Q: The target is the catalytic chain of ferredoxin-thioredoxin reductase, and the binder is an 81-residue minibinder.

Target sequence: MRKFSETYAKNTDTYFCADLSITAVVIEGLAKHKDELGAPLCPCRHYEDKKAEVAAAYWNCPCVPMRERKECHCMLFLTPENDFAGDKQEISAEEIRSTTNQYV

Starting binder: QHHFNPLEIKFHTIIWRKFANPKRPKKLRKILKYLARYSEKGEIWLLLFRYKFEGDEEARRELERLLSSFSEESQEFIRSQ

Backbone model:
């Protein structure tokens, strides 16, 4: 999910959060959903039935709100105007592992 | 009855623990306000912030009211933060 997120941010002119700890958590959540469900279902939402939501595809990253309006509810892909947007479109695998292991 | 799922817990907990700074509370407030626009569970974390960092007793009462519809495990988890 890291390389997908980097590529998508670059292709959509969006940026990761100014604090990459948020970015790391969201990327890990997407990867876990992909492993568990077969699709990168948004990790920041409550679902009554995750398998049904995967099949509907609306909240599979990049979700419909992000694709249509650049509206990311997890703060992963932020437009430059967003107060939380940083200046980076890249995050290292080490940053992800370091951050997510710290908060387990 | 409502409950937090594991990934949802991890996401909000990491944000809380990363940004819960008594000397600089405004950043956490902004993040939680952003998340609450899109999630009822974000509202719970914003109320907890107002109680713990702003001393807002009305926020504490509203938090307890909302938590009453959650599982005992979820209630205990939120109260322990």
């Amino acid at each position: 999910m890291r390389k997908f997120s980097e590529t998508y941010a670059k292709n959509t002119d969006t940026y990761f959060c100014a604090d990459l700890s948020i970015t790391a958590v969201v990327i890990e959540g997407l990867a876990k959903h992909k492993d568990e469900l077969g699709a990168p279902l948004c990790p920041c939402r409550h679902y009554e039935d995750k398998k049904a939501e995967v099949a509907a595809a609306y909240w599979n990253c990049p979700c419909v709100p992000m694709r249509e309006r650049k509206e990311c509810h997890c703060m992963l892909f932020l437009t430059p105007e967003n107060d939380f947007a940083g200046d980076k479109q890249e995050i290292s695998a080490e940053e992800i592992r370091s951050t997510t292991n710290q908060y387990v | 009855q409502h409950h937090f799922n594991p990934l949802e817990i991890k996401f909000h907990t990491i944000i809380w623990r990363k940004f819960a700074n008594p000397k600089r509370p405004k950043k956490l407030r902004k993040i939680l306000k952003y998340l609450a626009r899109y999630s009822e569970k974000g509202e719970i974390w914003l109320l907890l912030f107002r109680y713990k960092f702003e001393g807002d007793e009305e926020a504490r009462r509203e938090l307890e009211r909302l938590l009453s519809s959650f599982s005992e495990e979820s209630q205990e988890f939120i109260r322990s933060q």

How does this design sit?

A: Its first helix lays F11 against target V25, V26 and C44, while K10 forms a salt bridge with target E28. On the second helix, Y34 hydrogen-bonds to the backbone of target C72 and rests against target M75 and F84. All structures and binding effects here are computed, not measured, and may be mistaken. Each candidate is compared with the reference, the best design so far.

Q: Estimate whether R17→M improves, impairs or maintains binding.

A: It is predicted to maintain it. On the first helix, methionine settles against target Y103, which arginine only grazes, but the added contact brings no evident benefit. The start remains the reference.

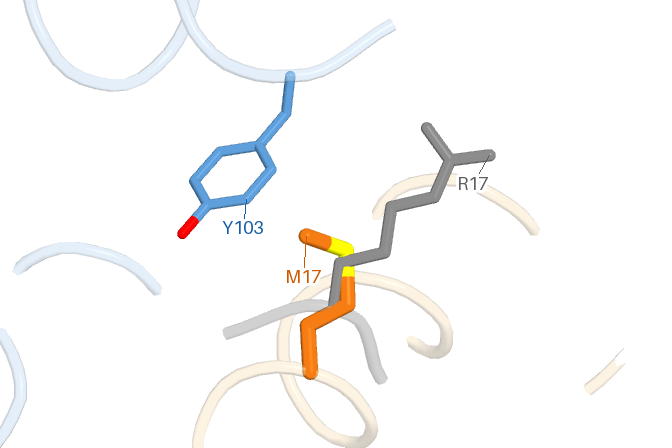
R17→M beside target Y103, with the old side chain gray, the new one orange and target residues blue. The close-ups each come from a single predicted structure, whose polar contacts are dashed; the description keeps to bonds found in a majority of the models.

Q: Do K10→M and Y38→Q do anything to binding at all?

A: Yes, they are predicted to weaken it. They remove the charge that pairs with target E28 and a second-helix ring lying against target E71 and H73. No reliable bound structure emerges, so the cause stays open.

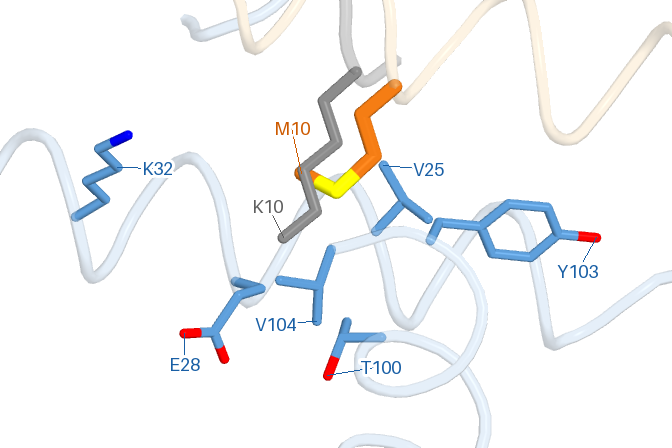
K10→M near target V25, E28 and Y103.

Q: Tell me if N5→Q, I14→F, F19→L and Y38→E compromise binding.

A: Yes, predicted binding is compromised. In the reference, I14 meets target V25 and Y103, F19 meets target D19 and I22, and Y38 meets target E71 and H73; loop residue N5 is peripheral. The candidate's placement is uncertain, and no single substitution can be blamed.

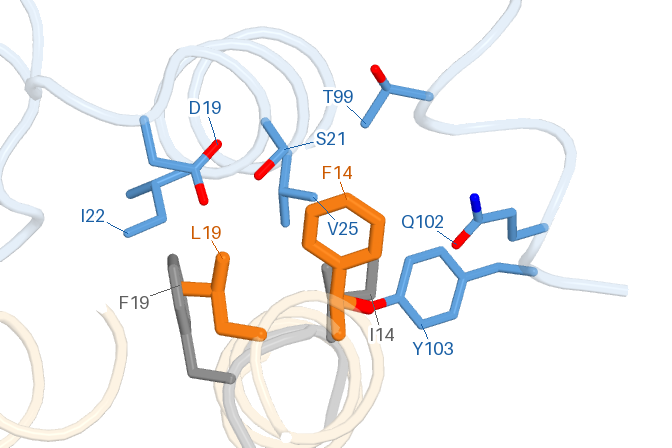
I14→F and F19→L near target D19, I22, V25 and Y103.

Q: After Y34→Q and Y38→F, does the binder bind more or less avidly?

A: Less avidly, by prediction. Position 34 loses its ring and position 38 its hydroxyl. Losing aromatic cover for target M75 and F84 is a plausible cost, though the new contacts cannot be assigned.

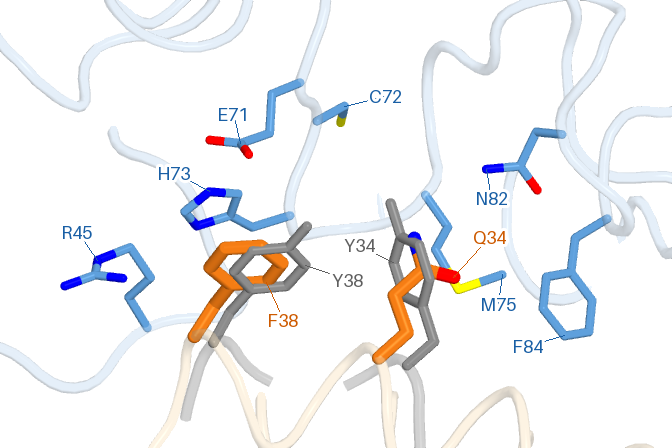
Y34→Q and Y38→F near target C72, H73, M75 and F84.

Q: Should I15→A and I31→F go into the affinity-maturation round?

A: No; they are expected to undermine binding. One shrinks a first-helix side chain skimming target I22, and the other enlarges a second-helix side chain against target F84. Either could spoil the fit, but there is no dependable structure to judge from.

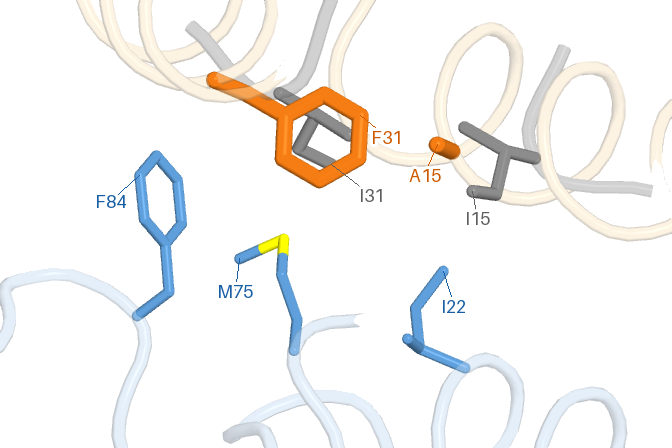
I15→A and I31→F near target I22, M75 and F84.

Q: Does the F19→V candidate gain or lose affinity?

A: Neither; predicted affinity is about the same. Phenylalanine lies against target D19 and I22, whereas valine scarcely reaches the aspartate, suggesting that this packing contributes little. The start is still the reference.

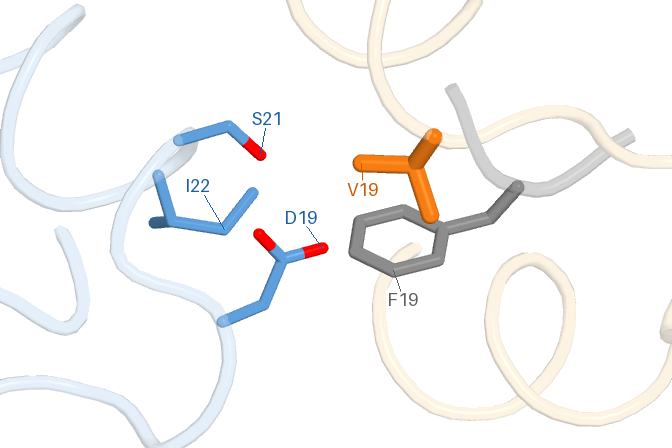
F19→V near target D19, S21 and I22.

Q: What is your estimate for K10→N with I14→V?

A: Predicted binding improves, and this becomes the reference. Valine keeps isoleucine's contacts with target V25 and Y103, while asparagine gives up the salt bridge to target E28. Elsewhere, binder H12 reaches target C44 and binder K27 pairs with target D19, which may compensate.

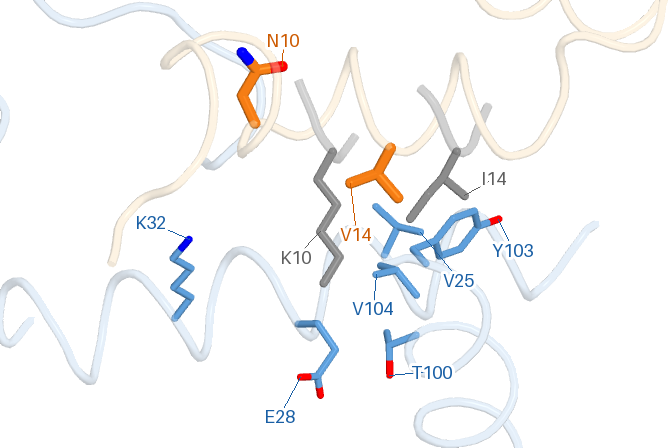
K10→N and I14→V near target V25, E28 and Y103.

Q: Do V14→R and K18→F affect binding at all?

A: Yes, modelled binding weakens. R14 still touches target V25 and reaches target E28 and the T100 backbone, but sits near the like charge of target K32. F18 keeps lysine's contact with target Y103 and adds others, including target S21 and Q102. Repulsion, or the cost of taking arginine out of water, may outweigh these additions.

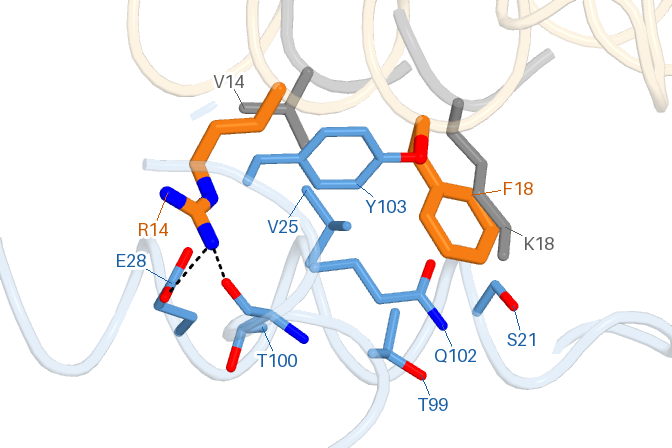
V14→R and K18→F near target S21, V25, E28 and Y103.

Q: Tell me if E8→A, N10→K, F19→R and S69→K compromise binding.

A: They don't; they are predicted to strengthen it, and all enter the reference. Unlike glutamate, A8 nestles against target C44 and H46 and makes a backbone hydrogen bond with target P43, perhaps because a small side chain lets the helix approach. K10 regains target E28, R19 trades packing for a salt bridge with target D19, and loop position 69 stays off the interface. The credit cannot be divided.

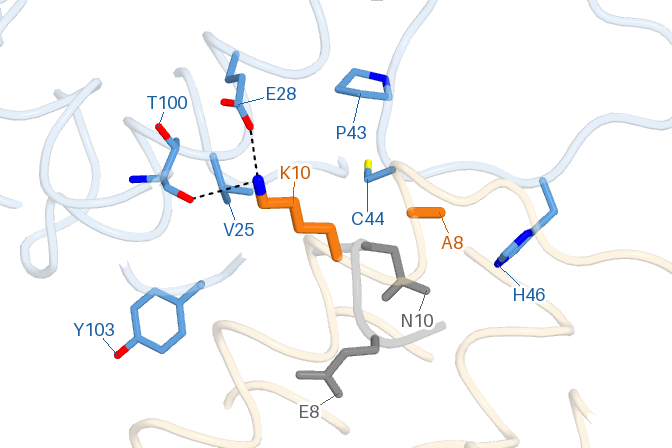
E8→A and N10→K near target E28, P43, C44 and H46, with the old binder overlaid on the new pose.

Q: With F11→V and R19→K, is binding more or less avid?

A: Less avid, the predictions suggest. K19 preserves the salt bridge to target D19, but V11 loses the ring's contacts with target V26 and C74, sitting against target V25, P43 and C44. An underfilled hydrophobic patch may be responsible.

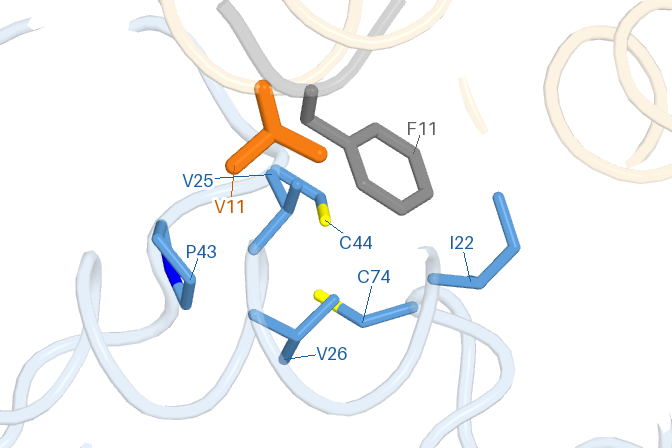
F11→V near target V25, V26, C44 and C74.

Q: Should I9→M and F11→Y go forward?

A: No; predicted binding falls sharply. In the reference, I9 lies against target H46 and F11 against target V26, C44 and C74. A hydroxyl may be unwelcome in that nonpolar patch, but the candidate cannot be placed reliably, and methionine may contribute.

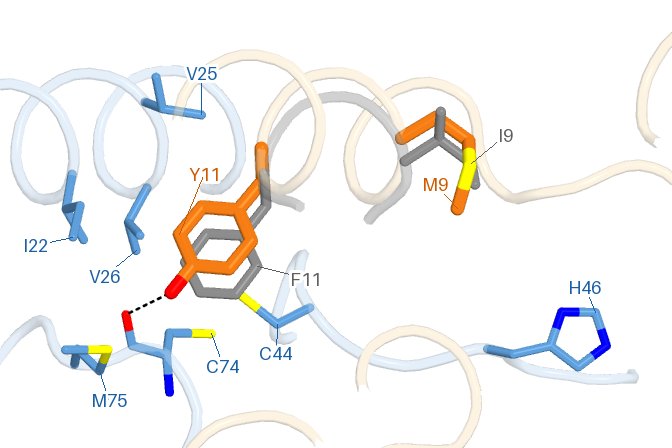
I9→M and F11→Y near target V26, C44, H46 and C74.

Q: Tell me whether the L7→P candidate gains or loses affinity.

A: It loses a great deal of predicted affinity. Leucine, early in the first helix, touches target G29, K32, H33 and P43; proline holds none of them here. Binder N5 also loses its hydrogen bonds to the backbone of target P43 and R45, suggesting that this end shifts.

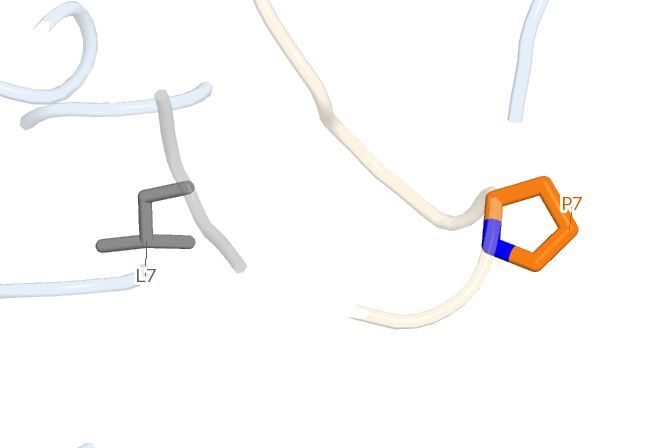
L7→P with the old binder overlaid on the new pose.

Q: Would H3→N with F11→L improve, impair or maintain binding?

A: It is expected to impair it severely. Loop position 3 only brushes target H46 either way. Leucine keeps target V26 and C44 and adds target I22 and V25, but loses target C74, hinting that shape matters beyond hydrophobicity.

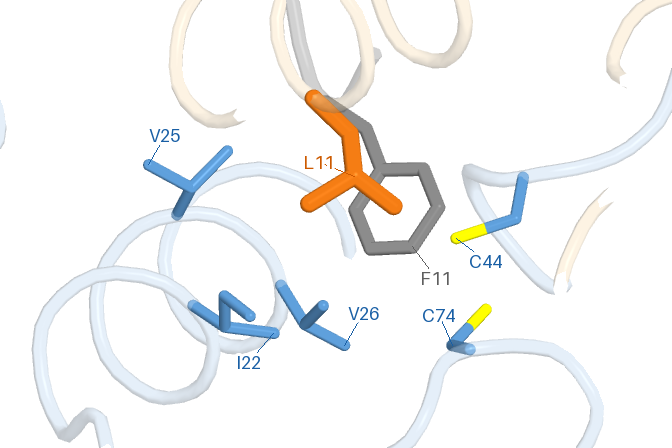
F11→L near target I22, V26, C44 and C74.

Q: Do R19→Y and K41→M make any difference?

A: Yes, they greatly strengthen predicted binding, giving a new reference. Tyrosine replaces the salt bridge to target D19 with a hydrogen bond. On the third helix, methionine lies against target H46 as lysine does, but without the charge. Binder H2 and K18 also gain hydrogen bonds to target E48 and S21, respectively. These modest changes don't fully explain so large a gain.

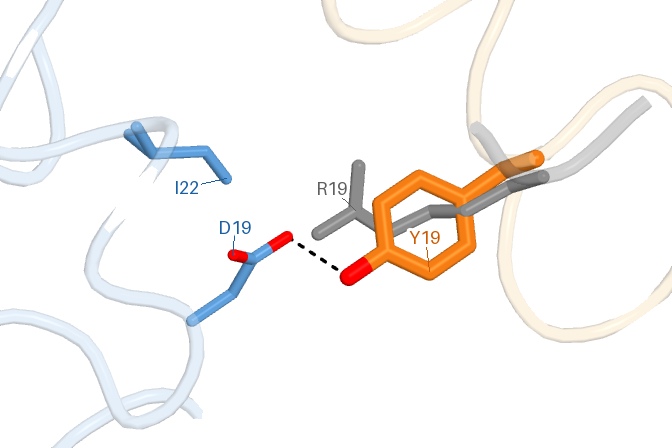
R19→Y near target D19 and I22.

Q: Does Y34→V compromise binding?

A: Yes, predicted binding suffers badly. Valine loses the hydrogen bond to the target C72 backbone and the contact with target M75, and hardly reaches target F84. Tyrosine's long, hydroxyl-tipped ring seems to suit this mix of nonpolar surface and accessible backbone.

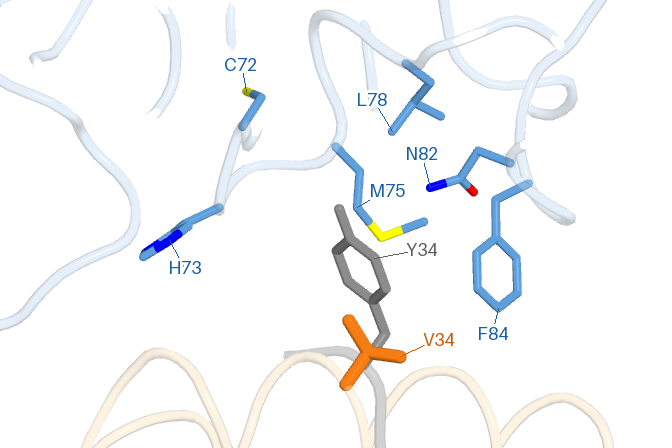
Y34→V near target C72, M75 and F84.

Q: After K30→R and I31→T, does the binder hold on more or less avidly?

A: Less avidly, as modelled. On the second helix, arginine keeps target F84 but lacks lysine's salt bridge to target D83, despite the same charge. Threonine, smaller and more polar than isoleucine, keeps target M75 but loses target F84. Either loss could matter.

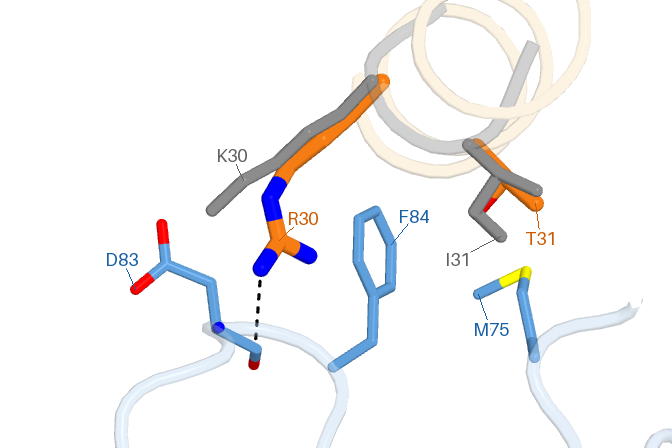
K30→R and I31→T near target M75, D83 and F84.

Q: Should L7→P, made on the current reference, go into affinity maturation?

A: Yes; here it is predicted to boost binding, and it joins the reference. Proline retains leucine's contacts with target G29, H33 and P43, and binder N5 gains a hydrogen bond to target H33. Proline can suit a helix's first turn, but that alone doesn't explain the reversal. The two backgrounds differ only at binder positions 19 and 41, so distant residues apparently influence how this end sits.

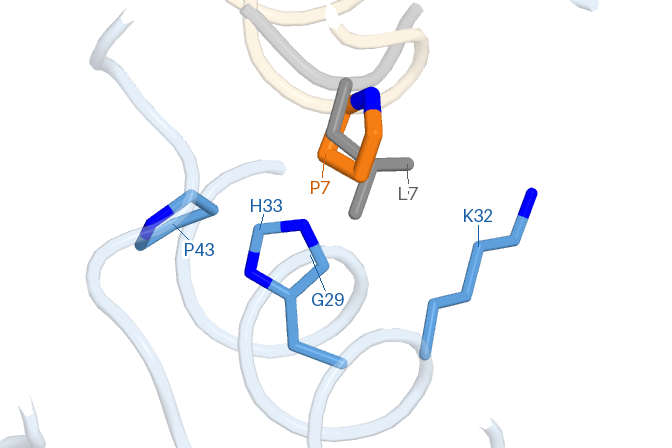
L7→P near target G29, K32, H33 and P43.

Q: Does a candidate with F4→Y, K18→R, Y34→A and F70→M gain or lose affinity?

A: Its computed affinity drops steeply. A34 loses all of tyrosine's contacts, and loop positions 4 and 70 no longer reach target H46. R18 keeps the salt bridge to target D19 but not the hydrogen bond to target S21. Given Y34→V, the missing tyrosine is the leading suspect.

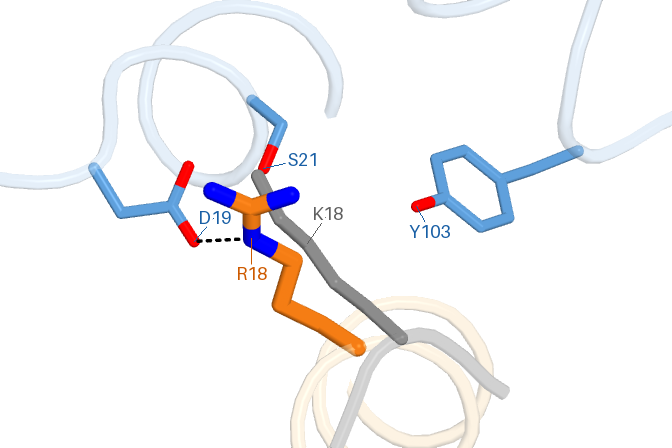
K18→R near target D19, S21 and Y103.

Q: Estimate the effect of K10→F with K18→A.

A: They are predicted to impair binding. F10 still lies against target V25 and Y103, but lacks lysine's salt bridge to target E28 and its hydrogen bonds to the target backbone. A18 gives up target D19 and S21. Nonpolar contact apparently fails to replace these polar links.

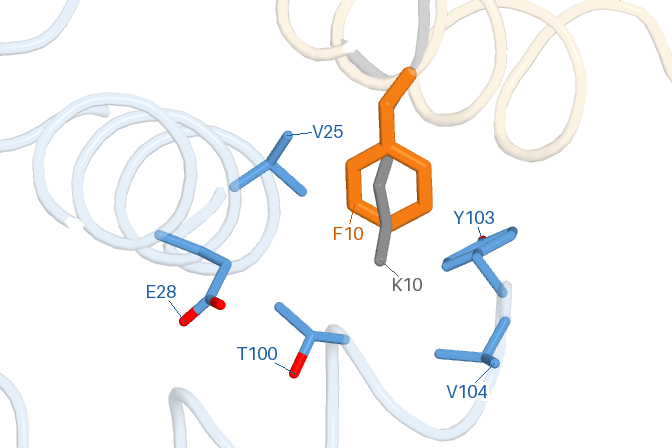
K10→F near target V25, E28, T100 and Y103.

Q: Where does that leave the design?

A: The best overall carries L7→P, E8→A, I14→V, F19→Y, K41→M and S69→K. Its predicted binding is far better than the start's, and its interface is modelled with confidence.

Final binder: QHHFNPPAIKFHTVIWRKYANPKRPKKLRKILKYLARYSEMGEIWLLLFRYKFEGDEEARRELERLLSKFSEESQEFIRSQ

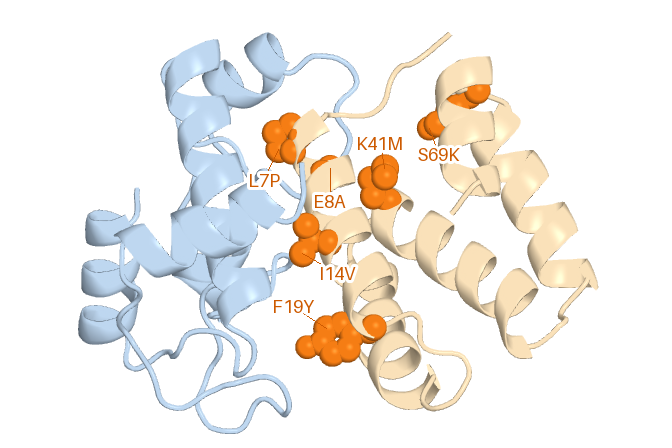
The final complex, with the target pale blue, the binder pale orange and side chains that differ from the start as orange spheres.

Q: What does this target want from a binder?

A: The predictions favor two aromatic anchors: F11 against target V26, C44 and C74, and Y34 across target M75 and F84, bonded to the target C72 backbone. Hydrophobic I31 shares that second patch, and Y38 covers target E71 and H73.

Around them, the favored design places lysines at binder positions 10, 18 and 30 opposite target E28, D19 and D83, respectively. It has small side chains at 8 and 14, with tyrosine at 19 and methionine at 41, though these preferences rest on combined substitutions. Proline at 7 is favored only with that last pair present.

The predictions argue against shrinking Y34, and disfavor the candidates that replace F11, even conservatively, or put bulky residues at binder position 14.